Designing an antibody Fv against ribosomal protein uL29

The target is large ribosomal subunit protein uL29 from Pseudomonadota: MKASELRGKDAAGLNQELSELLKAQFSLRMQKATQQLQNTSQLKKVRKDIARVQTVLTQKANAK

The starting Fv, with VH and VL each numbered sequentially: VH: EVQLVESGGGLVQPGRSLTLSCGASGFTFSKYSMHWVRQAPGKGLEWVSGISRDGSTTGYADSVKGRFIISRDNAKNSLYLHMRSLTAEDTALYYCAKGIDSEFPLLWEFDYWGQGTLVTVSS VL: QSVLTQPPSVSAAPGQKVAISCSGSTSNIGIYLASWYQQFPGTAPKLLLYDNNKRASGIPDRFSGSKSGTSATLGITGLQTGDEAVYFCSTMDFSSGTVLFGGGTKLTVL

Predicted structure:
């Protein structure tokens, strides 16, 4: 999801999105720890999506 | 009523193996991740292992990795922990715990716990 | 190795309030959602809070949770003698790919 689309969400919607991304990241990390993850690029993608959501949350907090 | 009943604990010698079981009822077992958490006598909680609802993802604490195998049989509503190469440090009450919701294949928040089964590893 | 640090004990009088801290790192509390468990002597743990601040079913609103930076906090108001228990925090740790529990905090209500 692009940063501009995330900026259209309120803080509650962004925190829900972040929660879901963190749960997905944990599952991938656990698969890696047990050598069950075949495509490690999924971890990099989720990490980037988490960073985008966190950036938008910070931008909203600073604008207030 | 959700119920989780652990069994299979007992006194074993170091180096031996033991299999724990957990029977589940009161919920659709196949929709939830399941976990083992242990508590040494007088000590805190230690997550041991977890398994996703379909069994495709498993995880282990570093202290048991390579020695313990978690598994589930969704047709029997049962969770298992196969423990090998036991040491005195594995002595604990072993709890069966249920992941909190069915939206995700694996969760780390546990809403229901059994009463535990005691494993004592002693010479 | 990653550790969640809790004070070993806290105490307060009936009717008062307490805060129980859970200190972690950027690889666990700093990223992930915290949960809290209550354990009475001789019983299994009971989930109090999940997703940082959501109360489990049947948990009264005098139990609350928050997270700031790398620390999570359990707040209990209107203390009752029945609140004497051990309280554990928990979260996922990215560096190990495992689930962590804090060492537990014994609450005494005097």
């Amino acid at each position: 999801m692009k940063a501009s689309e995330l900026r259209g969400k309120d803080a509650a919607g962004l925190n829900q999105e972040l929660s879901e991304l963190l749960k997905a990241q944990f599952s991938l990390r656990m698969q890696k720890a047990t050598q069950q993850l075949q495509n490690t690029s999924q971890l990099k993608k989720v990490r980037k999506d988490i960073a985008r959501v966190q950036t938008v949350l910070t931008q909203k907090a600073n604008a207030k | 009523e959700v119920q989780l009943v652990e069994s299979g604990g007992g006194l074993v010698q170091p180096g031996r193996s033991l299999t724990l079981s957990c029977g589940a009822s009161g919920f659709t077992f196949s929709k939830y991740s399941m976990h083992w958490v242990r508590q040494a006598p007088g000590k805190g909680l230690e997550w041991v292992s977890g398994i996703s609802r379909d069994g495709s993802t498993t995880g282990y604490a570093d202290s048991v990795k390579g020695r313990f195998i978690i598994s589930r049989d969704n047709a029997k509503n049962s969770l298992y922990l196969h423990m090998r190469s036991l040491t005195a440090e594995d002595t604990a009450l072993y709890y069966c715990a249920k992941g909190i919701d069915s939206e995700f294949p694996l969760l780390w928040e546990f809403d229901y716990w059994g009463q535990g089964t005691l494993v004592t590893v002693s010479s | 190795q990653s550790v969640l640090t809790q004070p070993p004990s806290v105490s307060a009088a009936p009717g008062q309030k307490v805060a129980i801290s859970c200190s972690g790192s950027t690889s666990n509390i700093g990223i992930y959602l915290a949960s809290w468990y209550q354990q009475f002597p001789g019983t299994a743990p009971k989930l109090l809070l999940y997703d940082n601040n959501k109360r489990a079913s049947g948990i009264p609103d005098r139990f609350s949770g928050s997270k700031s930076g790398t620390s999570a906090t359990l707040g209990i108001t209107g203390l009752q003698t029945g609140d004497e228990a051990v309280y554990f925090c928990s979260t996922m740790d990215f560096s190990s790919g495992t689930v962590l529990f804090g060492g537990g905090t014994k609450l005494t209500v005097l």

All the structures and effects here are computed predictions about the binding interface, not measurements.

1. The starting Fv is our first baseline, and we make VH T57M and F104D. Thr57, in CDR-H2, hydrogen-bonds to the target's Gln31; Phe104, in CDR-H3, lies against its Glu20 and Lys23. The predicted outcome is a loss of affinity, so we keep neither. No reliable pose emerges. Methionine lacks threonine's hydroxyl, and aspartate would bring negative charge near Glu20; either could hurt.

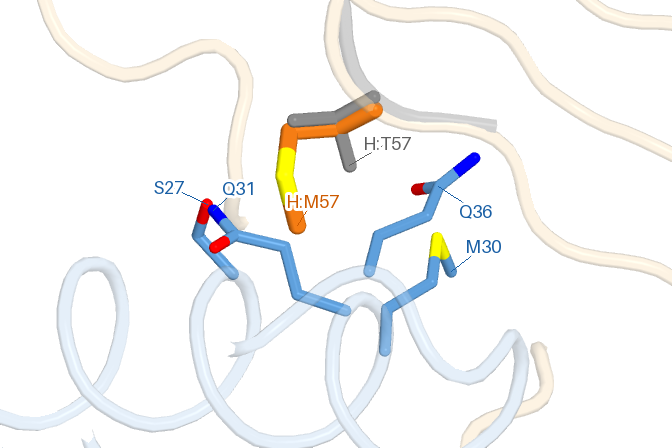
VH T57M laid onto the baseline's pose near the target's Met30 and Gln31, with the old side chain gray, the new one orange and target residues blue. The close-ups each come from a single predicted structure, whose polar contacts are dashed; the discussion ignores those that don't recur across predictions.

2. Next come VH T58Y and VL G97N. Thr58 makes a backbone hydrogen bond with the target's Gln36, while Gly97, in CDR-L3, only grazes Arg29 and Met30. The pair is predicted to improve binding and becomes the baseline. Tyr58 rests on Thr34, with a backbone hydrogen bond, and Asn97 bonds to Arg29 and packs against Met30. Both larger side chains plausibly fill unused space.

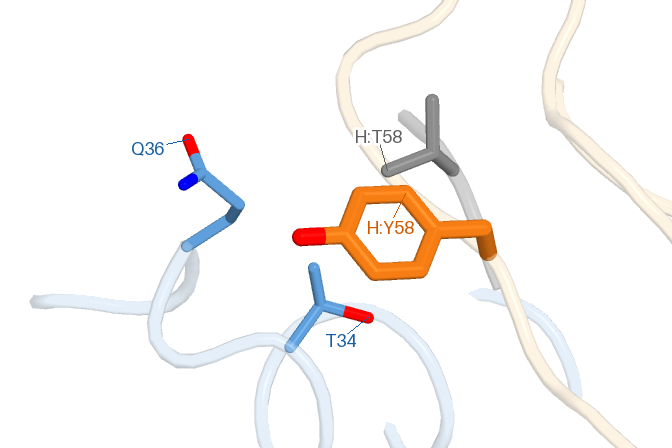
VH T58Y beside the target's Thr34 and Gln36.

3. Now consider VH F104W with VL M92F. Phe104 covers the target's Glu20, Lys23 and Ala24, and Met92, in CDR-L3, meets Phe26. For this binder, the replacements are expected to hinder binding, and we drop them. The new rings reach the same partners, but VH Leu106 loses its backbone bond to Ser27 and VL Asn97 leaves Met30. Extra bulk may displace the neighbors.

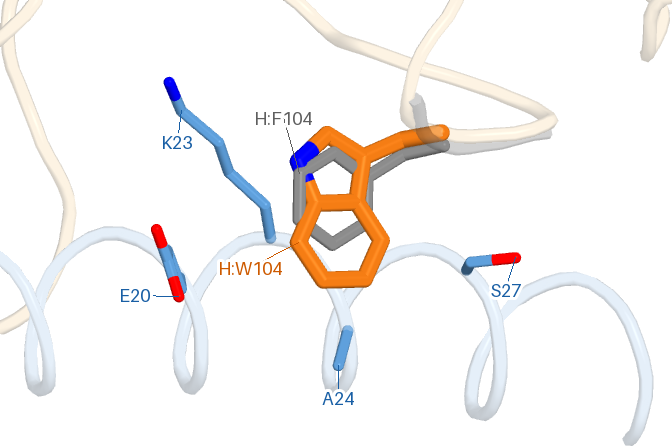
VH F104W with the target's Glu20, Lys23, Ala24 and Ser27.

4. We turn to VL Y32N and K54L. Tyr32, in CDR-L1, packs against the target's Leu22 and hydrogen-bonds to Gln25; Lys54, in CDR-L2, bonds to Gln16. The computed call is binding greatly weakened relative to the baseline, which stays. There is no dependable pose, but losing a ring and a hydrogen-bond donor together could explain it.

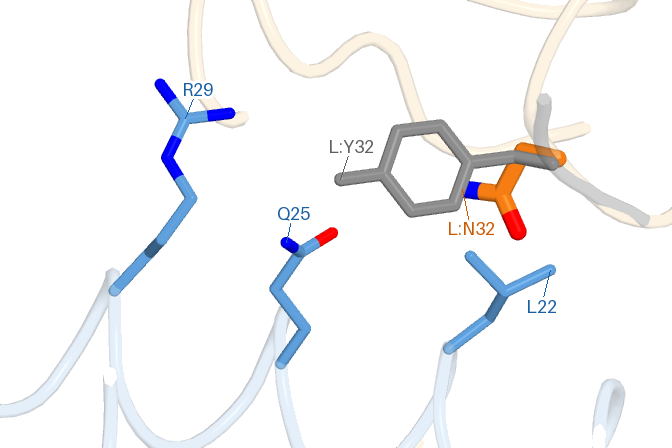
VL Y32N near the target's Leu22, Gln25 and Arg29.

5. Here VL Y32N is paired with I31V, whose original isoleucine just brushes the target's Leu22. The binder is expected to bind less tightly, so we move on without them. Val31 remains marginal, while Asn32 hardly reaches Leu22 and has no bond to Gln25. Asparagine is probably too short to do tyrosine's job.

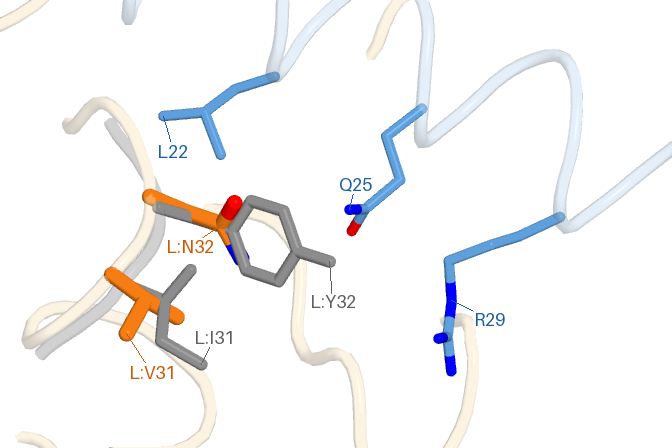
VL I31V and Y32N with the target's Leu22, Gln25 and Arg29.

6. We try VL I31H and N97L. Ile31 has that faint touch on the target's Leu22, and Asn97 contacts Arg29 and Met30. Affinity probably rises above the baseline, and both replacements carry forward. His31 packs on Leu22 and hydrogen-bonds to Gln25. Leu97 gives up the Arg29 bond but offers Met30 a nonpolar partner, and VH Glu109 gains a salt bridge to Lys23. Either replacement could be responsible.

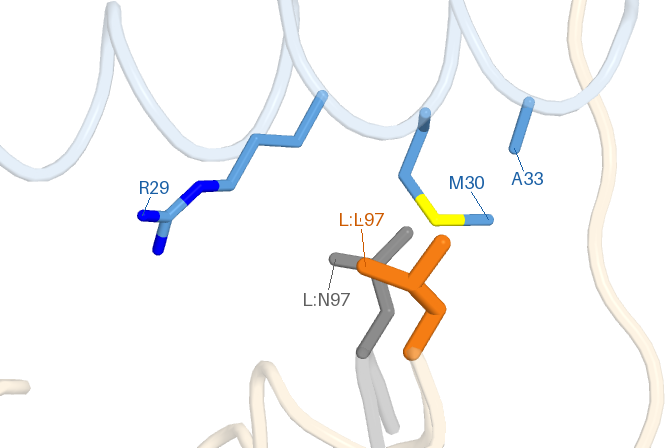
VL N97L beside the target's Arg29, Met30 and Ala33.

7. Back in VH, we make S56N and L106F. Ser56, in CDR-H2, skims the target's Thr34 and Gln36. Leu106, in CDR-H3, packs against Phe26 and Met30, with a backbone bond to Ser27. The prediction is essentially no change in affinity, so the baseline stands. Asn56 now leans on Gln36, and Phe106 keeps leucine's contacts, suggesting that either hydrophobic side chain fits.

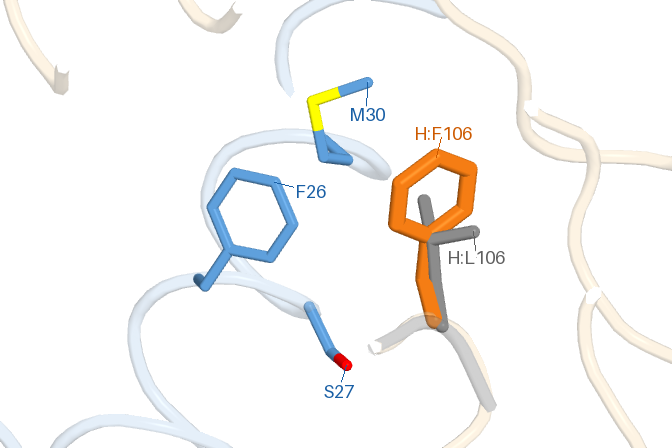
VH L106F with the target's Phe26, Ser27 and Met30.

8. Take VH S56G and F104Y, replacing that peripheral serine and the ring over the target's Glu20, Lys23 and Ala24. The combination impairs modelled binding and is set aside. Gly56 stays peripheral. Tyr104 keeps the packing and adds a hydrogen bond to Glu20's backbone, while VL Tyr32 loses its bond to Gln25. That trade may be unfavorable, though the contacts don't settle it.

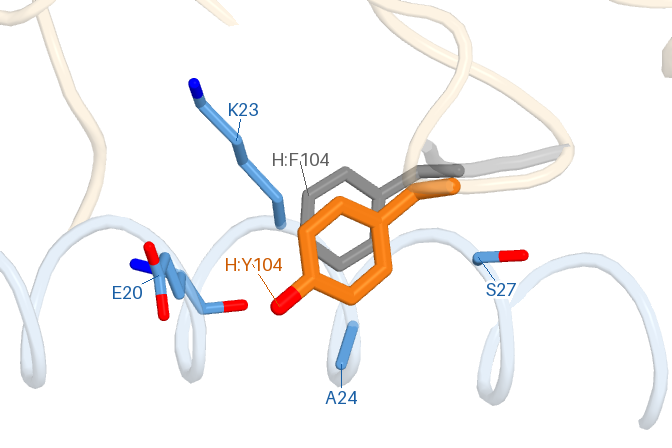
VH F104Y near the target's Glu20, Lys23, Ala24 and Ser27.

9. Next are VL L33R and D51S. Leu33, in CDR-L1, sits against the target's Ser19 and Leu22, and Asp51, in CDR-L2, forms a salt bridge with Lys23. These are predicted to hinder binding severely, and neither is kept. The pose is uncertain, but removing an acid and adding a base near Lys23 would plausibly spoil the charge match.

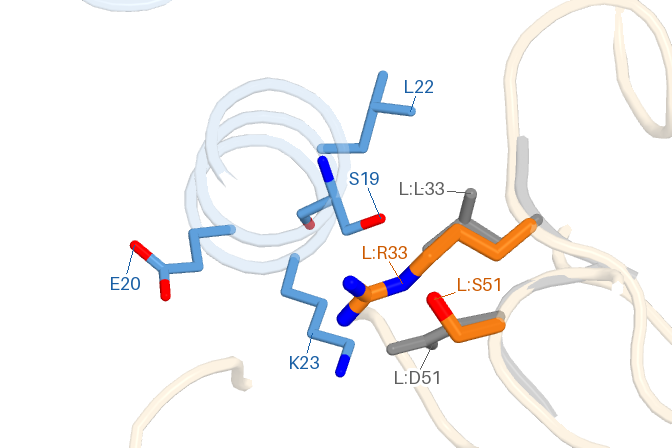
VL L33R and D51S laid onto the baseline's pose near the target's Ser19, Leu22 and Lys23.

10. We combine VH L106F, at the contact with the target's Phe26 and Met30, with VL D51G, at the bridge to Lys23. Computed binding is much weaker than the baseline's, so we discard the pair. No trustworthy pose results. Since L106F was tolerated in design 7, suspicion falls on the missing aspartate.

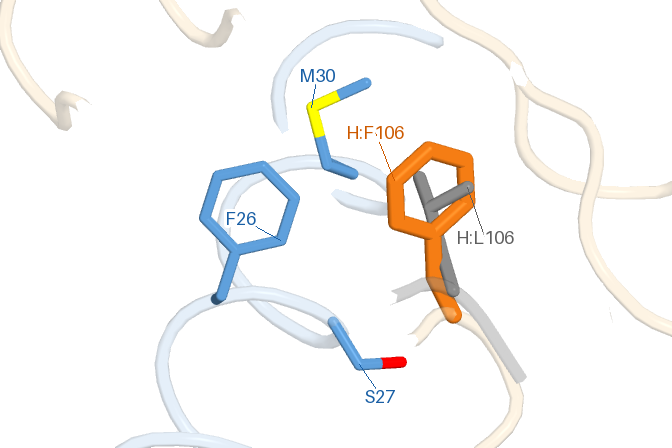
VH L106F among the target's Phe26, Ser27 and Met30.

11. Now we make VH W108Y and VL Y32R. Trp108, in CDR-H3, spans the target's Leu22, Lys23 and Phe26; Tyr32 packs on Leu22 and bonds to Gln25 and Arg29. This binder is expected to bind far less tightly, leaving the baseline in place. It cannot be placed with confidence. A smaller ring may cover less of the helix, and Arg32 may repel the target's Arg29.

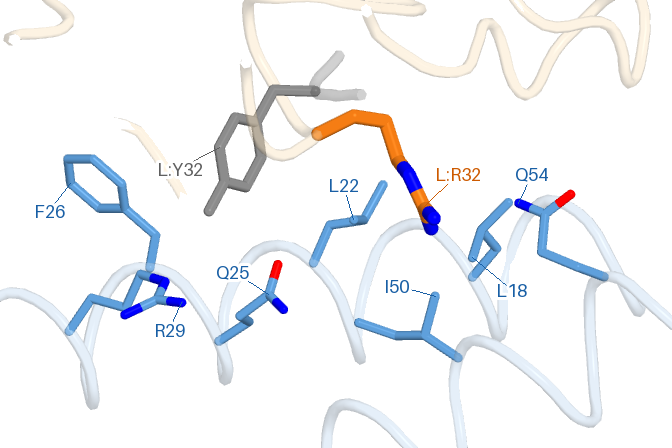
VL Y32R near the target's Leu22, Gln25, Phe26 and Arg29.

12. Consider VL Y32S and L97I, replacing that same tyrosine and the leucine on the target's Met30. Affinity probably sinks below the baseline, and we keep neither. Ile97 holds Met30 and reaches Arg29, but Ser32 scarcely meets Leu22, and neighboring His31 loses both Leu22 and Gln25. The tyrosine may support its neighbor as well as making its own contacts.

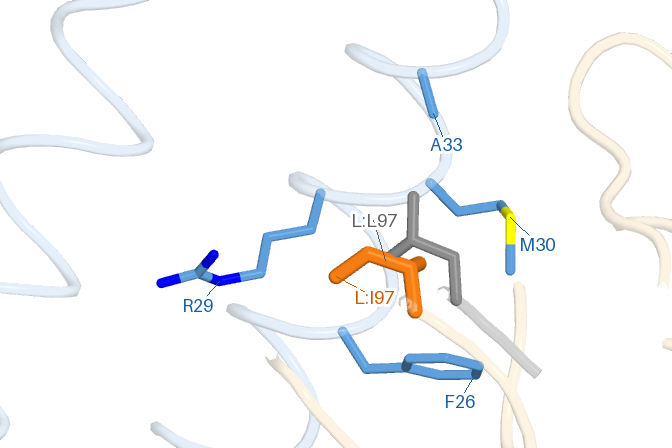
VL L97I with the target's Phe26, Arg29, Met30 and Ala33.

13. With VL L33T and L97Q, we replace two leucines, one on the target's Ser19 and Leu22, the other on Met30. The predicted outcome is a large loss of affinity, so both leucines stay. No credible pose appears. More polar side chains may suit these nonpolar contacts poorly, although position 97 did accommodate asparagine earlier.

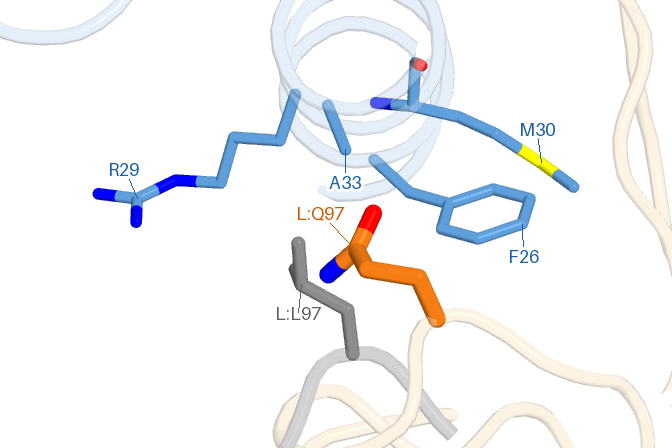
VL L97Q near the target's Phe26, Arg29, Met30 and Ala33.

14. We pair VL D51F with F94L. Asp51 bridges to the target's Lys23, and Phe94, in CDR-L3, lies against Arg29. Together they sharply impair predicted binding and are dropped. The pose is again unresolved. Serine, glycine and phenylalanine at position 51 all accompany large losses, which points to the charge, though each came with another replacement.

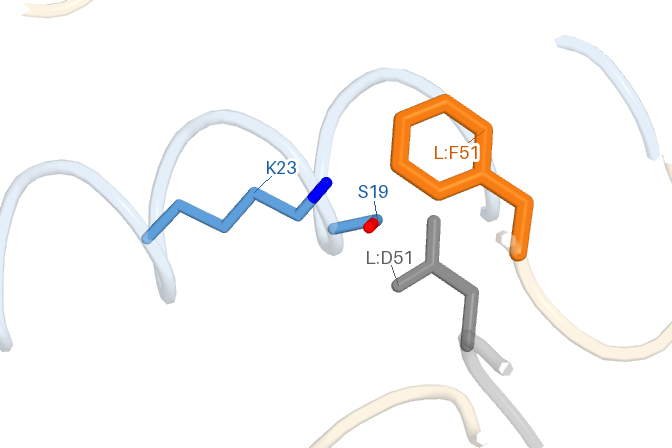
VL D51F beside the target's Ser19 and Lys23.

15. Now take VL M92A and F94Y. Met92 touches the target's Phe26, and Phe94 packs against Arg29. The pair is predicted to help binding greatly and becomes the baseline. Ala92 still meets Phe26, while Tyr94 keeps its packing and adds side-chain and backbone hydrogen bonds with Arg29. VH Glu109's salt bridge and VL Tyr32's bond to Gln25 disappear. The smaller alanine may let the loop settle while tyrosine secures Arg29, but we can't divide the credit.

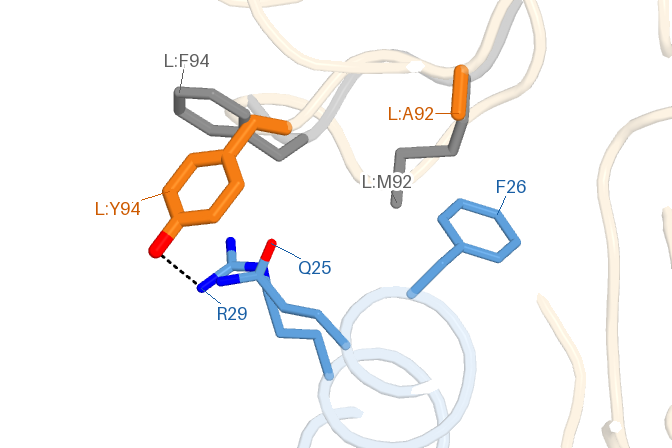
VL M92A and F94Y with the target's Gln25, Phe26 and Arg29.

Design 15 is the best overall, with a confidently modelled interface and far stronger predicted binding than the start. It carries VH T58Y and VL I31H, M92A, F94Y and G97L.

Its sequence is: VH: EVQLVESGGGLVQPGRSLTLSCGASGFTFSKYSMHWVRQAPGKGLEWVSGISRDGSTYGYADSVKGRFIISRDNAKNSLYLHMRSLTAEDTALYYCAKGIDSEFPLLWEFDYWGQGTLVTVSS VL: QSVLTQPPSVSAAPGQKVAISCSGSTSNIGHYLASWYQQFPGTAPKLLLYDNNKRASGIPDRFSGSKSGTSATLGITGLQTGDEAVYFCSTADYSSLTVLFGGGTKLTVL

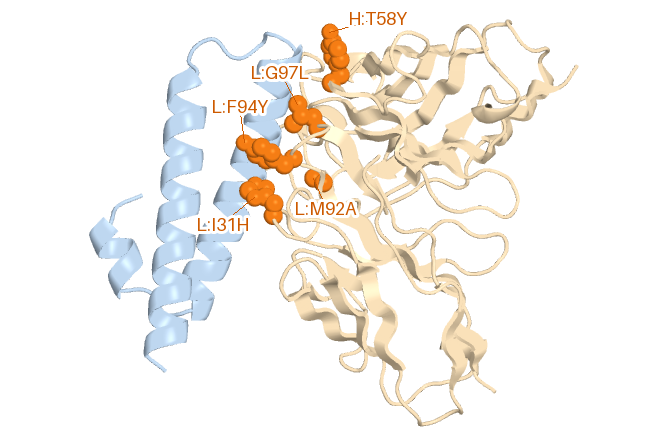
The final complex, with the target pale blue, the binder pale orange and side chains that differ from the start as orange spheres.

So what does this target want? With the caution that replacements always came in pairs, the predictions favor nonpolar cover along its helix: VL Tyr32, VL Leu33 and VH Trp108 around Leu22 and Phe26, VH Phe104 over Glu20 to Ala24, and VH Leu106 and VL Leu97 on Met30. They favor acids at the target's Lys23, notably VL Asp51, joined in the final design by VH Asp101. Rings that both pack and hydrogen-bond suit the rest: VL His31 at Gln25, VL Tyr94 at Arg29 and, bonding through backbone, VH Tyr58 at Thr34. A small residue fits VL 92. The predictions argue against removing VL Asp51, shrinking VL Tyr32, enlarging VH Phe104, or placing arginine at VL 32 or 33, close to the target's own positive charges.